# Tuning a minibinder for a Pontibacter DNA alkylation repair enzyme

A protein surface that mixes oily and charged side chains poses an awkward problem. A binder gains by covering the oily parts, but in doing so it can strip water from nearby charges, which then need new partners. The site considered here, on a DNA alkylation repair enzyme from Pontibacter, is such a surface.

Target sequence: MEEEELLQKLSQPLGKLQIQELAAKTNSGKLSVQQLLVFSSSPKDRSVAFRAAWVLEYVAYTFPKQFLPYLPAFVDKLPAQHNQSCQRHYSKILMCCANPDANPLYKAAWRALPDREPVVETMFEWLINPRTPVAVKVNCLDVLVYLQPEFPWVKDELLAQTEFLMKDGSPAMLSRGKRILKRFFPRNGR

The binder has 66 residues and three helices. Each step changes the running best, which at first is the starting design.

Starting sequence: DYVEQALGFITRVLAAGNPSDTSLDFLAALLNKVYRYVRNGGRLDDEDDRQDERDRERYARERERR

Predicted starting complex, target first:
Amino acid sequence: MEEEELLQKLSQPLGKLQIQELAAKTNSGKLSVQQLLVFSSSPKDRSVAFRAAWVLEYVAYTFPKQFLPYLPAFVDKLPAQHNQSCQRHYSKILMCCANPDANPLYKAAWRALPDREPVVETMFEWLINPRTPVAVKVNCLDVLVYLQPEFPWVKDELLAQTEFLMKDGSPAMLSRGKRILKRFFPRNGR
Amino acid sequence: DYVEQALGFITRVLAAGNPSDTSLDFLAALLNKVYRYVRNGGRLDDEDDRQDERDRERYARERERR
Repeated sequence: MEEEELLQKLSQPLGKLQIQELAAKTNSGKLSVQQLLVFSSSPKDRSVAFRAAWVLEYVAYTFPKQFLPYLPAFVDKLPAQHNQSCQRHYSKILMCCANPDANPLYKAAWRALPDREPVVETMFEWLINPRTPVAVKVNCLDVLVYLQPEFPWVKDELLAQTEFLMKDGSPAMLSRGKRILKRFFPRNGR
Repeated sequence: DYVEQALGFITRVLAAGNPSDTSLDFLAALLNKVYRYVRNGGRLDDEDDRQDERDRERYARERERR
């Protein structure tokens, strides 16, 4: 699929079925995952970026073999992703890739990344930003749970952020925060 | 409170000791963001703040759970 044709398709409202059909074209080689990454990273048209990120998330979950080669490039684009609609999809991709129990195809590729510290830093940056939607923040917490064994300083900060966000938290934040605290304080939880 | 959260984060990461050069760059950028936030009267200077409203309207219209 040529870049101009993809841009045209992403420039119009798309329902879930059309997103799935576009994602399936990556599995048949008719659509480039690299082009989806580029469009999802563009600050120029935020709706095109949002729809590209949605297709990309579906590819990561449904066609992992097609997404795997682009995992390093995806991680490289995280720090510059400031579109909060895209952050929601990007955080879901990270949950898929970083959780070794969710999809074993990602386990080796995730471990082979040269540096996962930028993922940690990006997750905390999104958590600290008050404009970040709750749906993104709960995903960031999960990603940090997966990463905390590798980075000794992360656990205490993760727990501090979790407790802070729960104080006046939405039902989604309260539910996720309770699961996180129970994981680290199963008998002496707060 | 953004200032309290960001400064607390920076302090705790530095107190943990031995940050890498890339971690120091990240903390410096975050500290600069705090400085701009305070200078701008408690308003984050995010990328294209004035255009985010159109995106939020589309997002709210969909009302989809994730």

All structures and outcomes here come from computation, and none from measurement.

## Step 1: E to D at position 62

Binder E62, in helix 3, has no lasting contact with the target. The change likely leaves complex formation unaffected. Aspartate keeps the charge on a shorter side chain and finds no partner either, so the starting design stays.

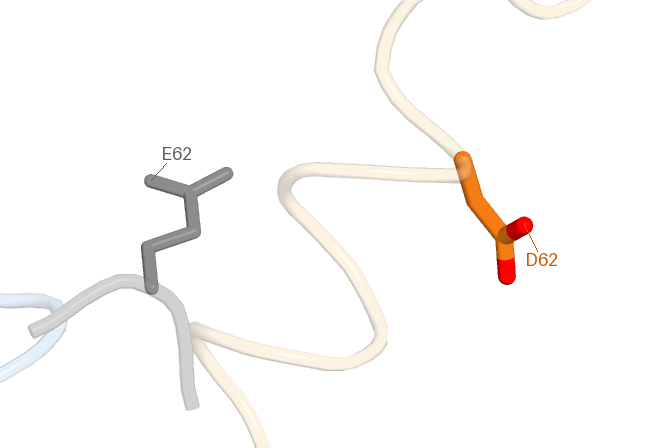
E to D at position 62, with the old binder overlaid on the new pose, the old side chain gray and the new one orange; target residues, blue in close-ups, are too distant to appear. Throughout, dashed lines are the polar contacts of just the one model drawn; the description keeps to bonds found in a majority of the models.

## Step 2: L to K at position 30, R to P at position 56

Binder L30, in helix 2, grazes target I128, while binder R56, in helix 3, has no consistent partner. Here is the call for the pair: predicted binding is sharply down. No reliable pose emerges. Lysine may put a charge in oily surroundings, and proline, which lacks a backbone hydrogen bond donor, may break helix 3. Both are dropped.

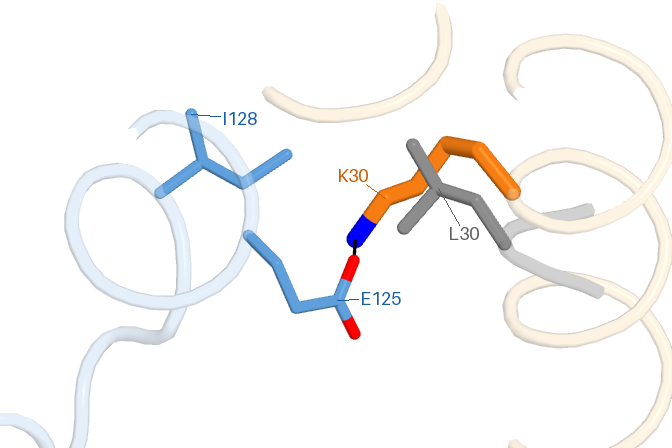
L to K at position 30, with target E125 and I128.

## Step 3: R to V at position 12, R to P at position 58

Binder R12, in helix 1, forms a salt bridge with target E157, and binder R58, in helix 3, hydrogen bonds to target S47. With these changes, the binder is expected to grip the target far worse. Its placement becomes uncertain. Valine cannot form the salt bridge and proline may distort the helix, so either could be responsible.

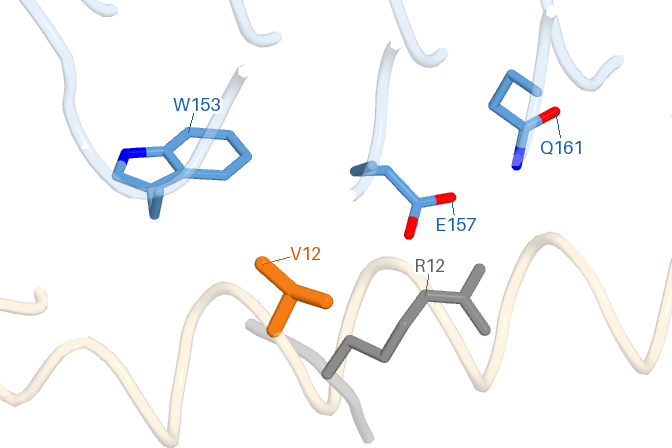
R to V at position 12, with target W153, E157 and Q161.

## Step 4: F to Y at position 26, D to P at position 52

Binder F26, in helix 2, rests against target E121 and E125. Binder D52, in helix 3, pairs with the charge of target R46. These changes within the binding region are predicted to disfavor binding. With no trustworthy pose, the effect of tyrosine's added hydroxyl cannot be separated from that of trading a salt bridge for a helix-straining proline.

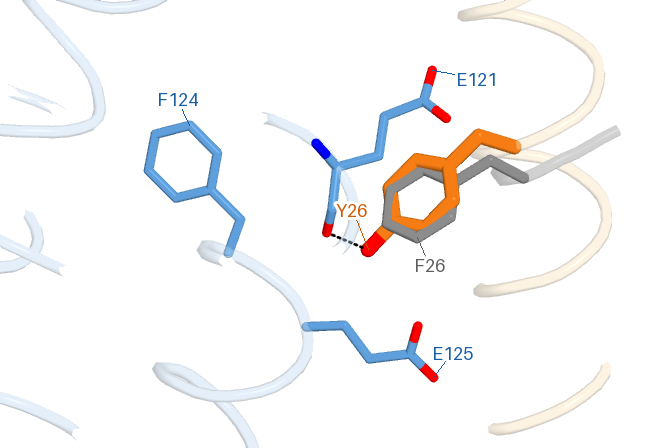
F to Y at position 26, with target E121, F124 and E125.

## Step 5: D to Y at position 55

Binder D55, in helix 3, lies against target R46 and forms a salt bridge with it. The variant is predicted to match the running best, and is not kept. Tyrosine finds no steady partner, the pose shifts, and binder L44 leaves target R131. The salt bridge at position 55 therefore seems dispensable.

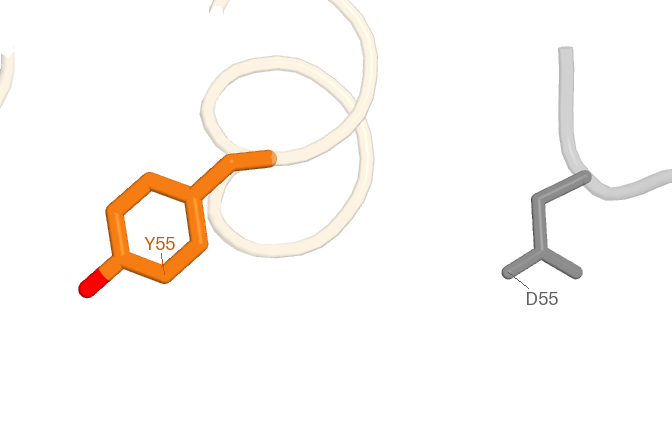
D to Y at position 55, with the old binder overlaid on the new pose and no target residue near enough to draw.

## Step 6: R to Q at position 56

Binder R56, which has no persistent target contact, now changes alone. Glutamine likely disfavors complex formation, and strongly. The variant has no dependable pose, and the contacts do not explain the loss. The result does suggest that losing arginine could have contributed in step 2, apart from any effect of proline.

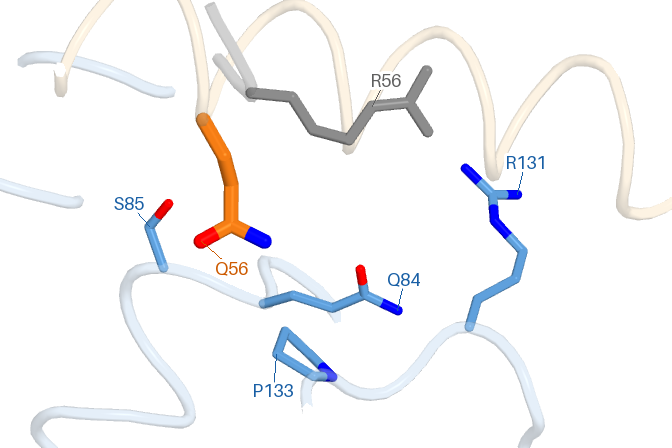
R to Q at position 56, overlaid on the earlier pose, with target Q84, S85, R131 and P133.

## Step 7: D to E at position 46, Y to R at position 59

In helix 3, binder D46 brushes target R131, and binder Y59 brushes target S85. The call for this pair is that predicted binding is flat. The pose shifts, but neither new side chain settles on a partner. The starting design remains the running best.

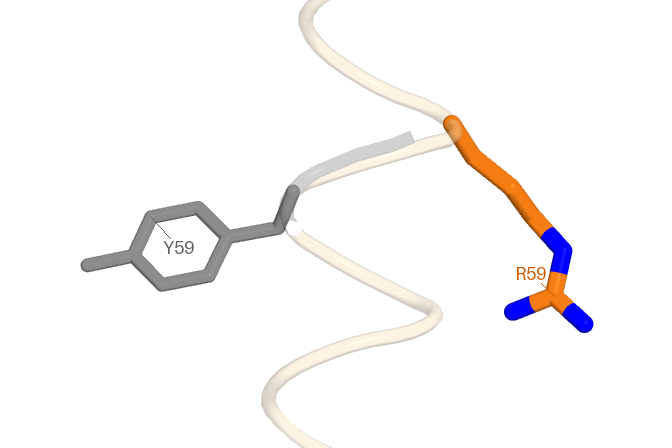
Y to R at position 59, with the old binder overlaid on the new pose and no target residue within drawing range.

## Step 8: A to I at position 6

Binder A6, in helix 1, only just reaches target I128. With isoleucine, the binder is expected to grip the target worse. No clear pose is available, but the bulkier, branched side chain may crowd a space that suits a methyl group. Alanine stays.

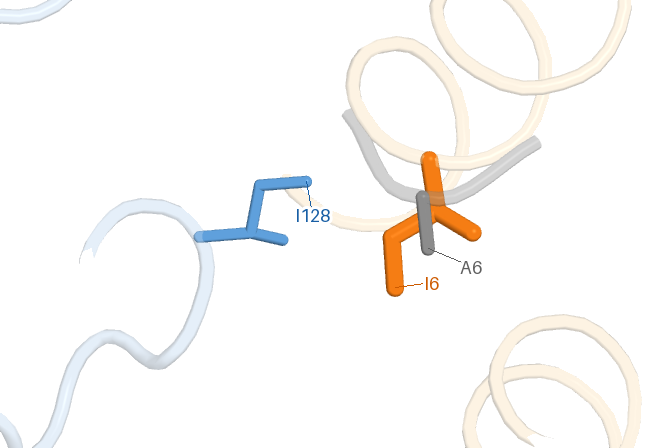
A to I at position 6, with target I128.

## Step 9: D to E at position 46

Binder D46, in glancing contact with target R131, now changes by itself. This change is predicted to favor binding by a wide margin, and the variant becomes the running best.

In a shifted pose, binder E46 forms a salt bridge with target R46 and leans on target H82. Binder E4 now meets target F164, and binder Q5 gains contact with target I128 and a hydrogen bond to the backbone of target L127. Binder L44 loses target R131. One extra methylene plausibly lets the acid reach its partner while helix 1 seats more closely. Since step 7 includes the same change without the benefit, Y to R at position 59 appears to cancel it.

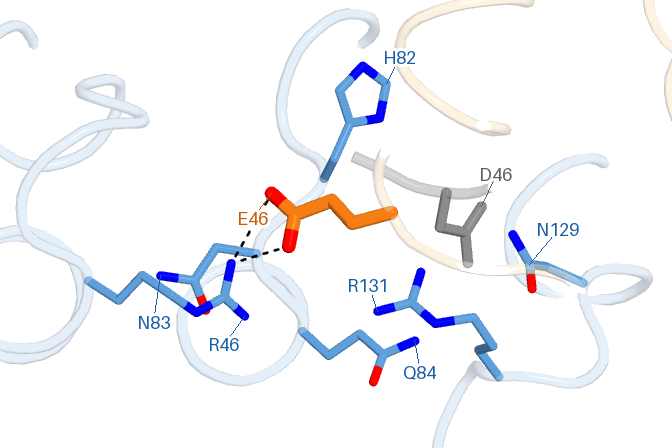
D to E at position 46, with target R46, H82, N83, Q84, N129 and R131.

## Step 10: Q to E at position 5

Binder Q5, in helix 1, sits against target I128 and F164 and hydrogen bonds to target Q161 and the L127 backbone. The variant is predicted to fall far short of the running best, and it cannot be placed reliably. Glutamate has nearly the same shape as glutamine, but it is charged and its side chain cannot donate a hydrogen bond, which probably suits this spot poorly.

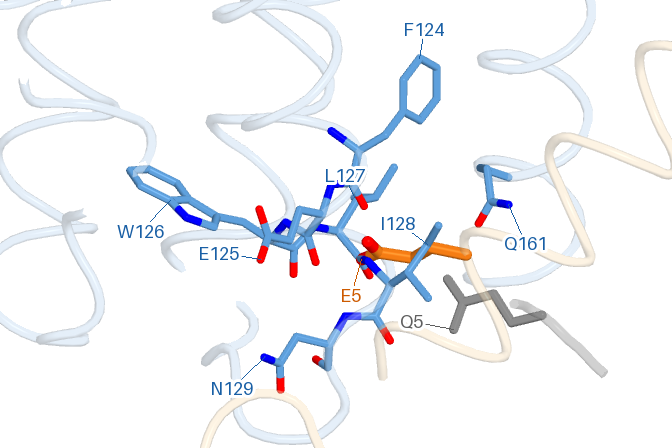
Q to E at position 5, overlaid on the earlier pose, with target residues including L127, I128 and Q161.

## Step 11: F to R at position 26, L to E at position 44

Binder F26 lies across target E121 and E125, and binder L44, in a loop, touches target P130. Together the changes likely disfavor complex formation severely. No convincing pose remains. Arginine might seem a natural partner for two glutamates, but both changes replace nonpolar packing with charge, and either may cause the loss.

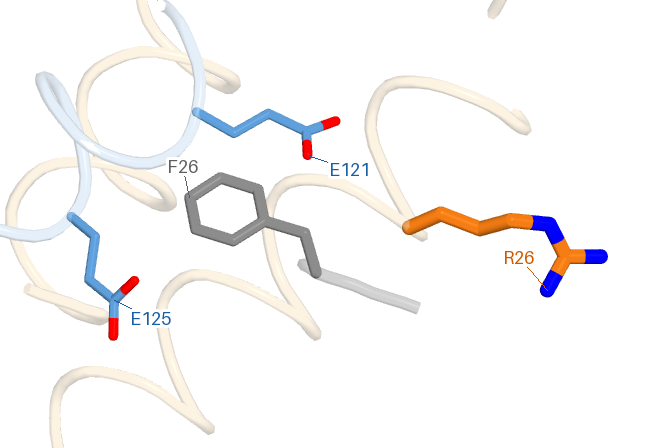
F to R at position 26, overlaid on the earlier pose, with target E121 and E125.

## Step 12: D to F at position 52

In the current pose, binder D52 sits near target E125, acid beside acid. Here is the call for phenylalanine: predicted binding is up substantially, and the change carries forward.

The ring lies against target E125, although binder R56 loses its salt bridge to that residue. The gain probably comes from removing repulsion and adding packing, since glutamate has a hydrocarbon stem that a ring can rest on. The proline in step 4 also removes the charge, but it offers no aromatic face and comes with a second change in an earlier design.

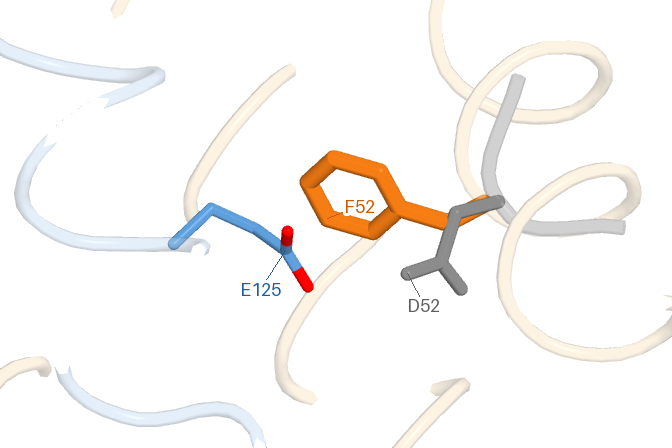
D to F at position 52, with target E125.

## Step 13: F to K at position 26, E to W at position 53

Binder F26 still covers target E121 and E125, while binder E53, in helix 3, skims target P79, A80 and H82. With both changes, the binder is expected to grip far less well. Its pose is unresolved. Losing the ring at position 26 is a plausible cause, but so is forcing tryptophan against the target.

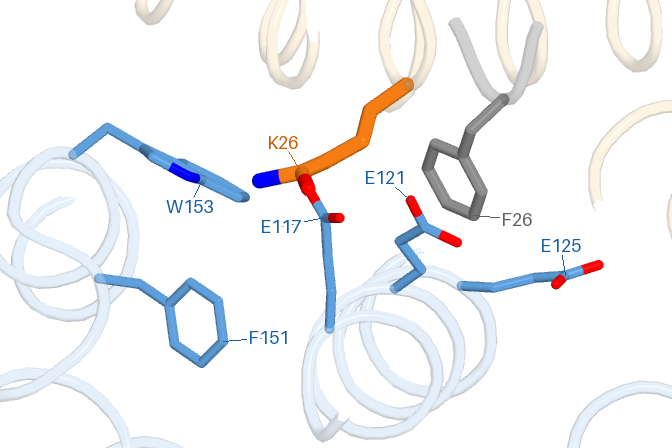
F to K at position 26, with target E117, E121, E125, F151 and W153.

## Step 14: D to H at position 49, E to Q at position 53

Binder D49, in helix 3, touches target H82, hydrogen bonds to target N129 and forms a salt bridge with target R131, despite lying near acidic target E125. Binder E53 makes only the light contacts just described. This pair within the binding region is predicted to disfavor binding heavily, and is dropped.

Histidine keeps only the contact with target H82, while glutamine meets target P79 and hydrogen bonds to its backbone. The pose shifts, and binder E4, Q5 and L44 each lose a contact. Losing aspartate's polar links is the likelier cause, though neither change is tested alone.

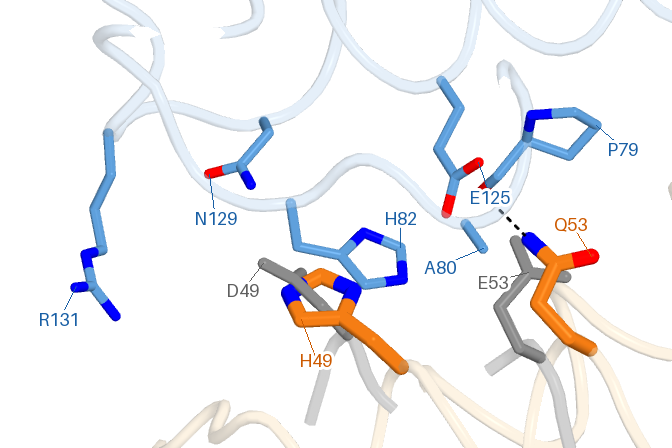
D to H at position 49 and E to Q at position 53, with target P79, A80, H82, E125, N129 and R131.

## Step 15: D to L at position 1

Binder D1, at the tip of the chain, makes marginal contact with target F164. Set against the running best, the variant is predicted to tie, so aspartate stays. Leucine engages that ring just as faintly, perhaps because a loose chain end cannot hold it in place.

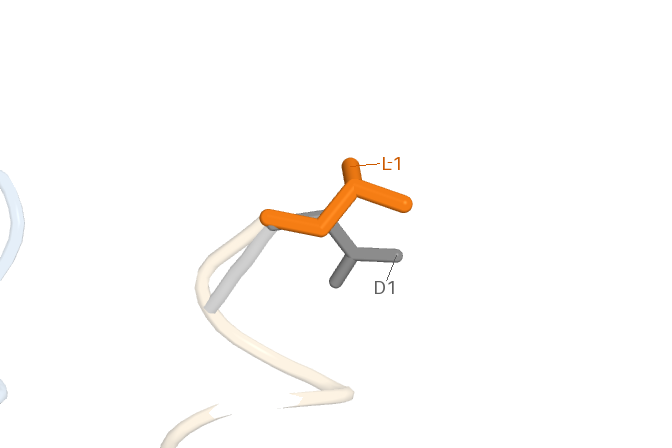
D to L at position 1, with no target residue close enough to show.

## Step 16: A to K at position 16

Binder A16, in helix 1, lightly touches target W153. The change likely leaves complex formation much as it is, and is not kept. Lysine does form a salt bridge with target D156, but the attraction may only just repay the cost of shedding water and fixing a flexible side chain.

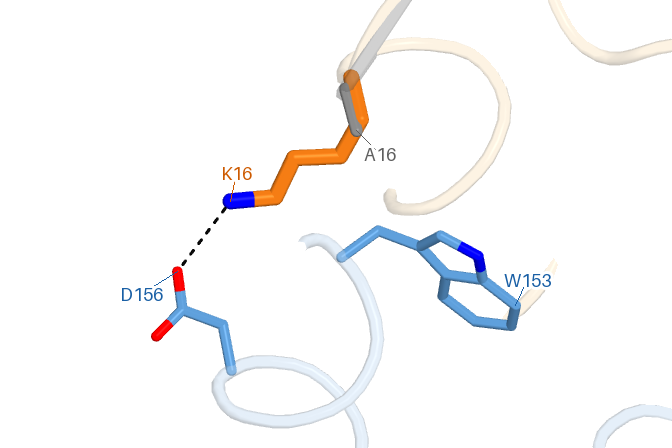
A to K at position 16, with target W153 and D156.

## Step 17: Q to K at position 5

Binder Q5 hydrogen bonds to target Q161 and the L127 backbone while nestling against target I128 and F164. The call for lysine is that predicted binding is steeply down.

Lysine keeps that packing and has a backbone hydrogen bond with target Q161, but it loses the bond to target L127 and brings its charge near target K137. Binder A16 gains contact with target W153, while binder R12 and E46 lose target A160 and H82, respectively. Both charges fare badly at position 5, which suggests a need for the neutral amide.

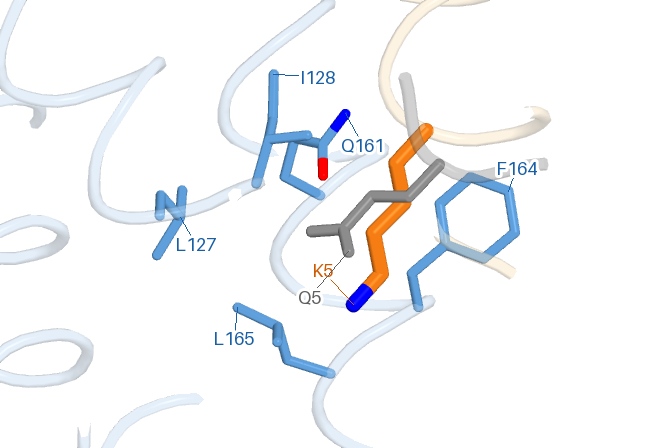
Q to K at position 5, with target L127, I128, Q161, F164 and L165.

## Step 18: S to L at position 23, D to T at position 45

Binder S23, in helix 2, hydrogen bonds to target E117 and E121, and binder D45, in a loop, grazes target R131. With these changes, the binder is expected to grip the target better, and both are kept.

Leucine reaches target W153 and makes a backbone hydrogen bond with target E121, which also gains a bond from binder T22. The threonine at position 45 remains peripheral. Leucine's packing on tryptophan is a plausible explanation, but the credit belongs to the pair.

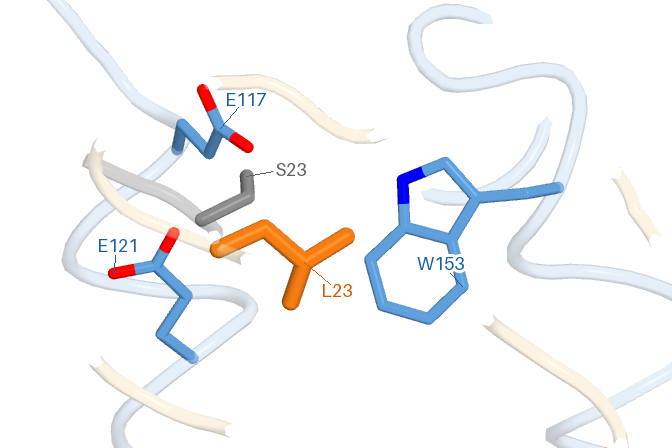
S to L at position 23, with target E117, E121 and W153.

## The resulting design

The overall best carries S to L at position 23, D to T at position 45, D to E at position 46 and D to F at position 52. It is predicted to bind far better than the start, with a confidently modelled interface.

Final sequence: DYVEQALGFITRVLAAGNPSDTLLDFLAALLNKVYRYVRNGGRLTEEDDRQFERDRERYARERERR

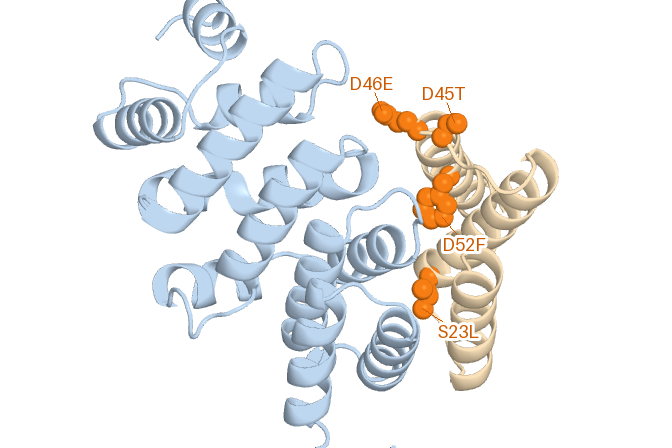
The whole final complex, with the target pale blue, the binder pale orange and the side chains that differ from the start as orange spheres.

## What this target wants

On binder helix 1, the predictions favor a neutral amide at position 5 and a small side chain at position 6. Binder Y2, F9 and V13, never varied, cover nonpolar surface that includes target I128 and W153, while binder R12 pairs with target E157.

Around target E121 and E125, the favored designs combine packing with polar links. Aromatic rings at binder positions 26 and 52 lie against these glutamates, binder K33 and R56 supply opposite charges, and binder L23 extends to target W153. Every variant that replaces binder F26 fares worse, though each also carries a second change.

Toward target R46, H82 and R131, the predictions favor acids: the longer glutamate at binder position 46 and, less certainly, aspartate at position 49.

The predictions argue against either charge at binder position 5, aspartate at position 52 and replacing arginine at position 56. On evidence from paired changes, they also argue against arginine at position 59 and proline in helix 3.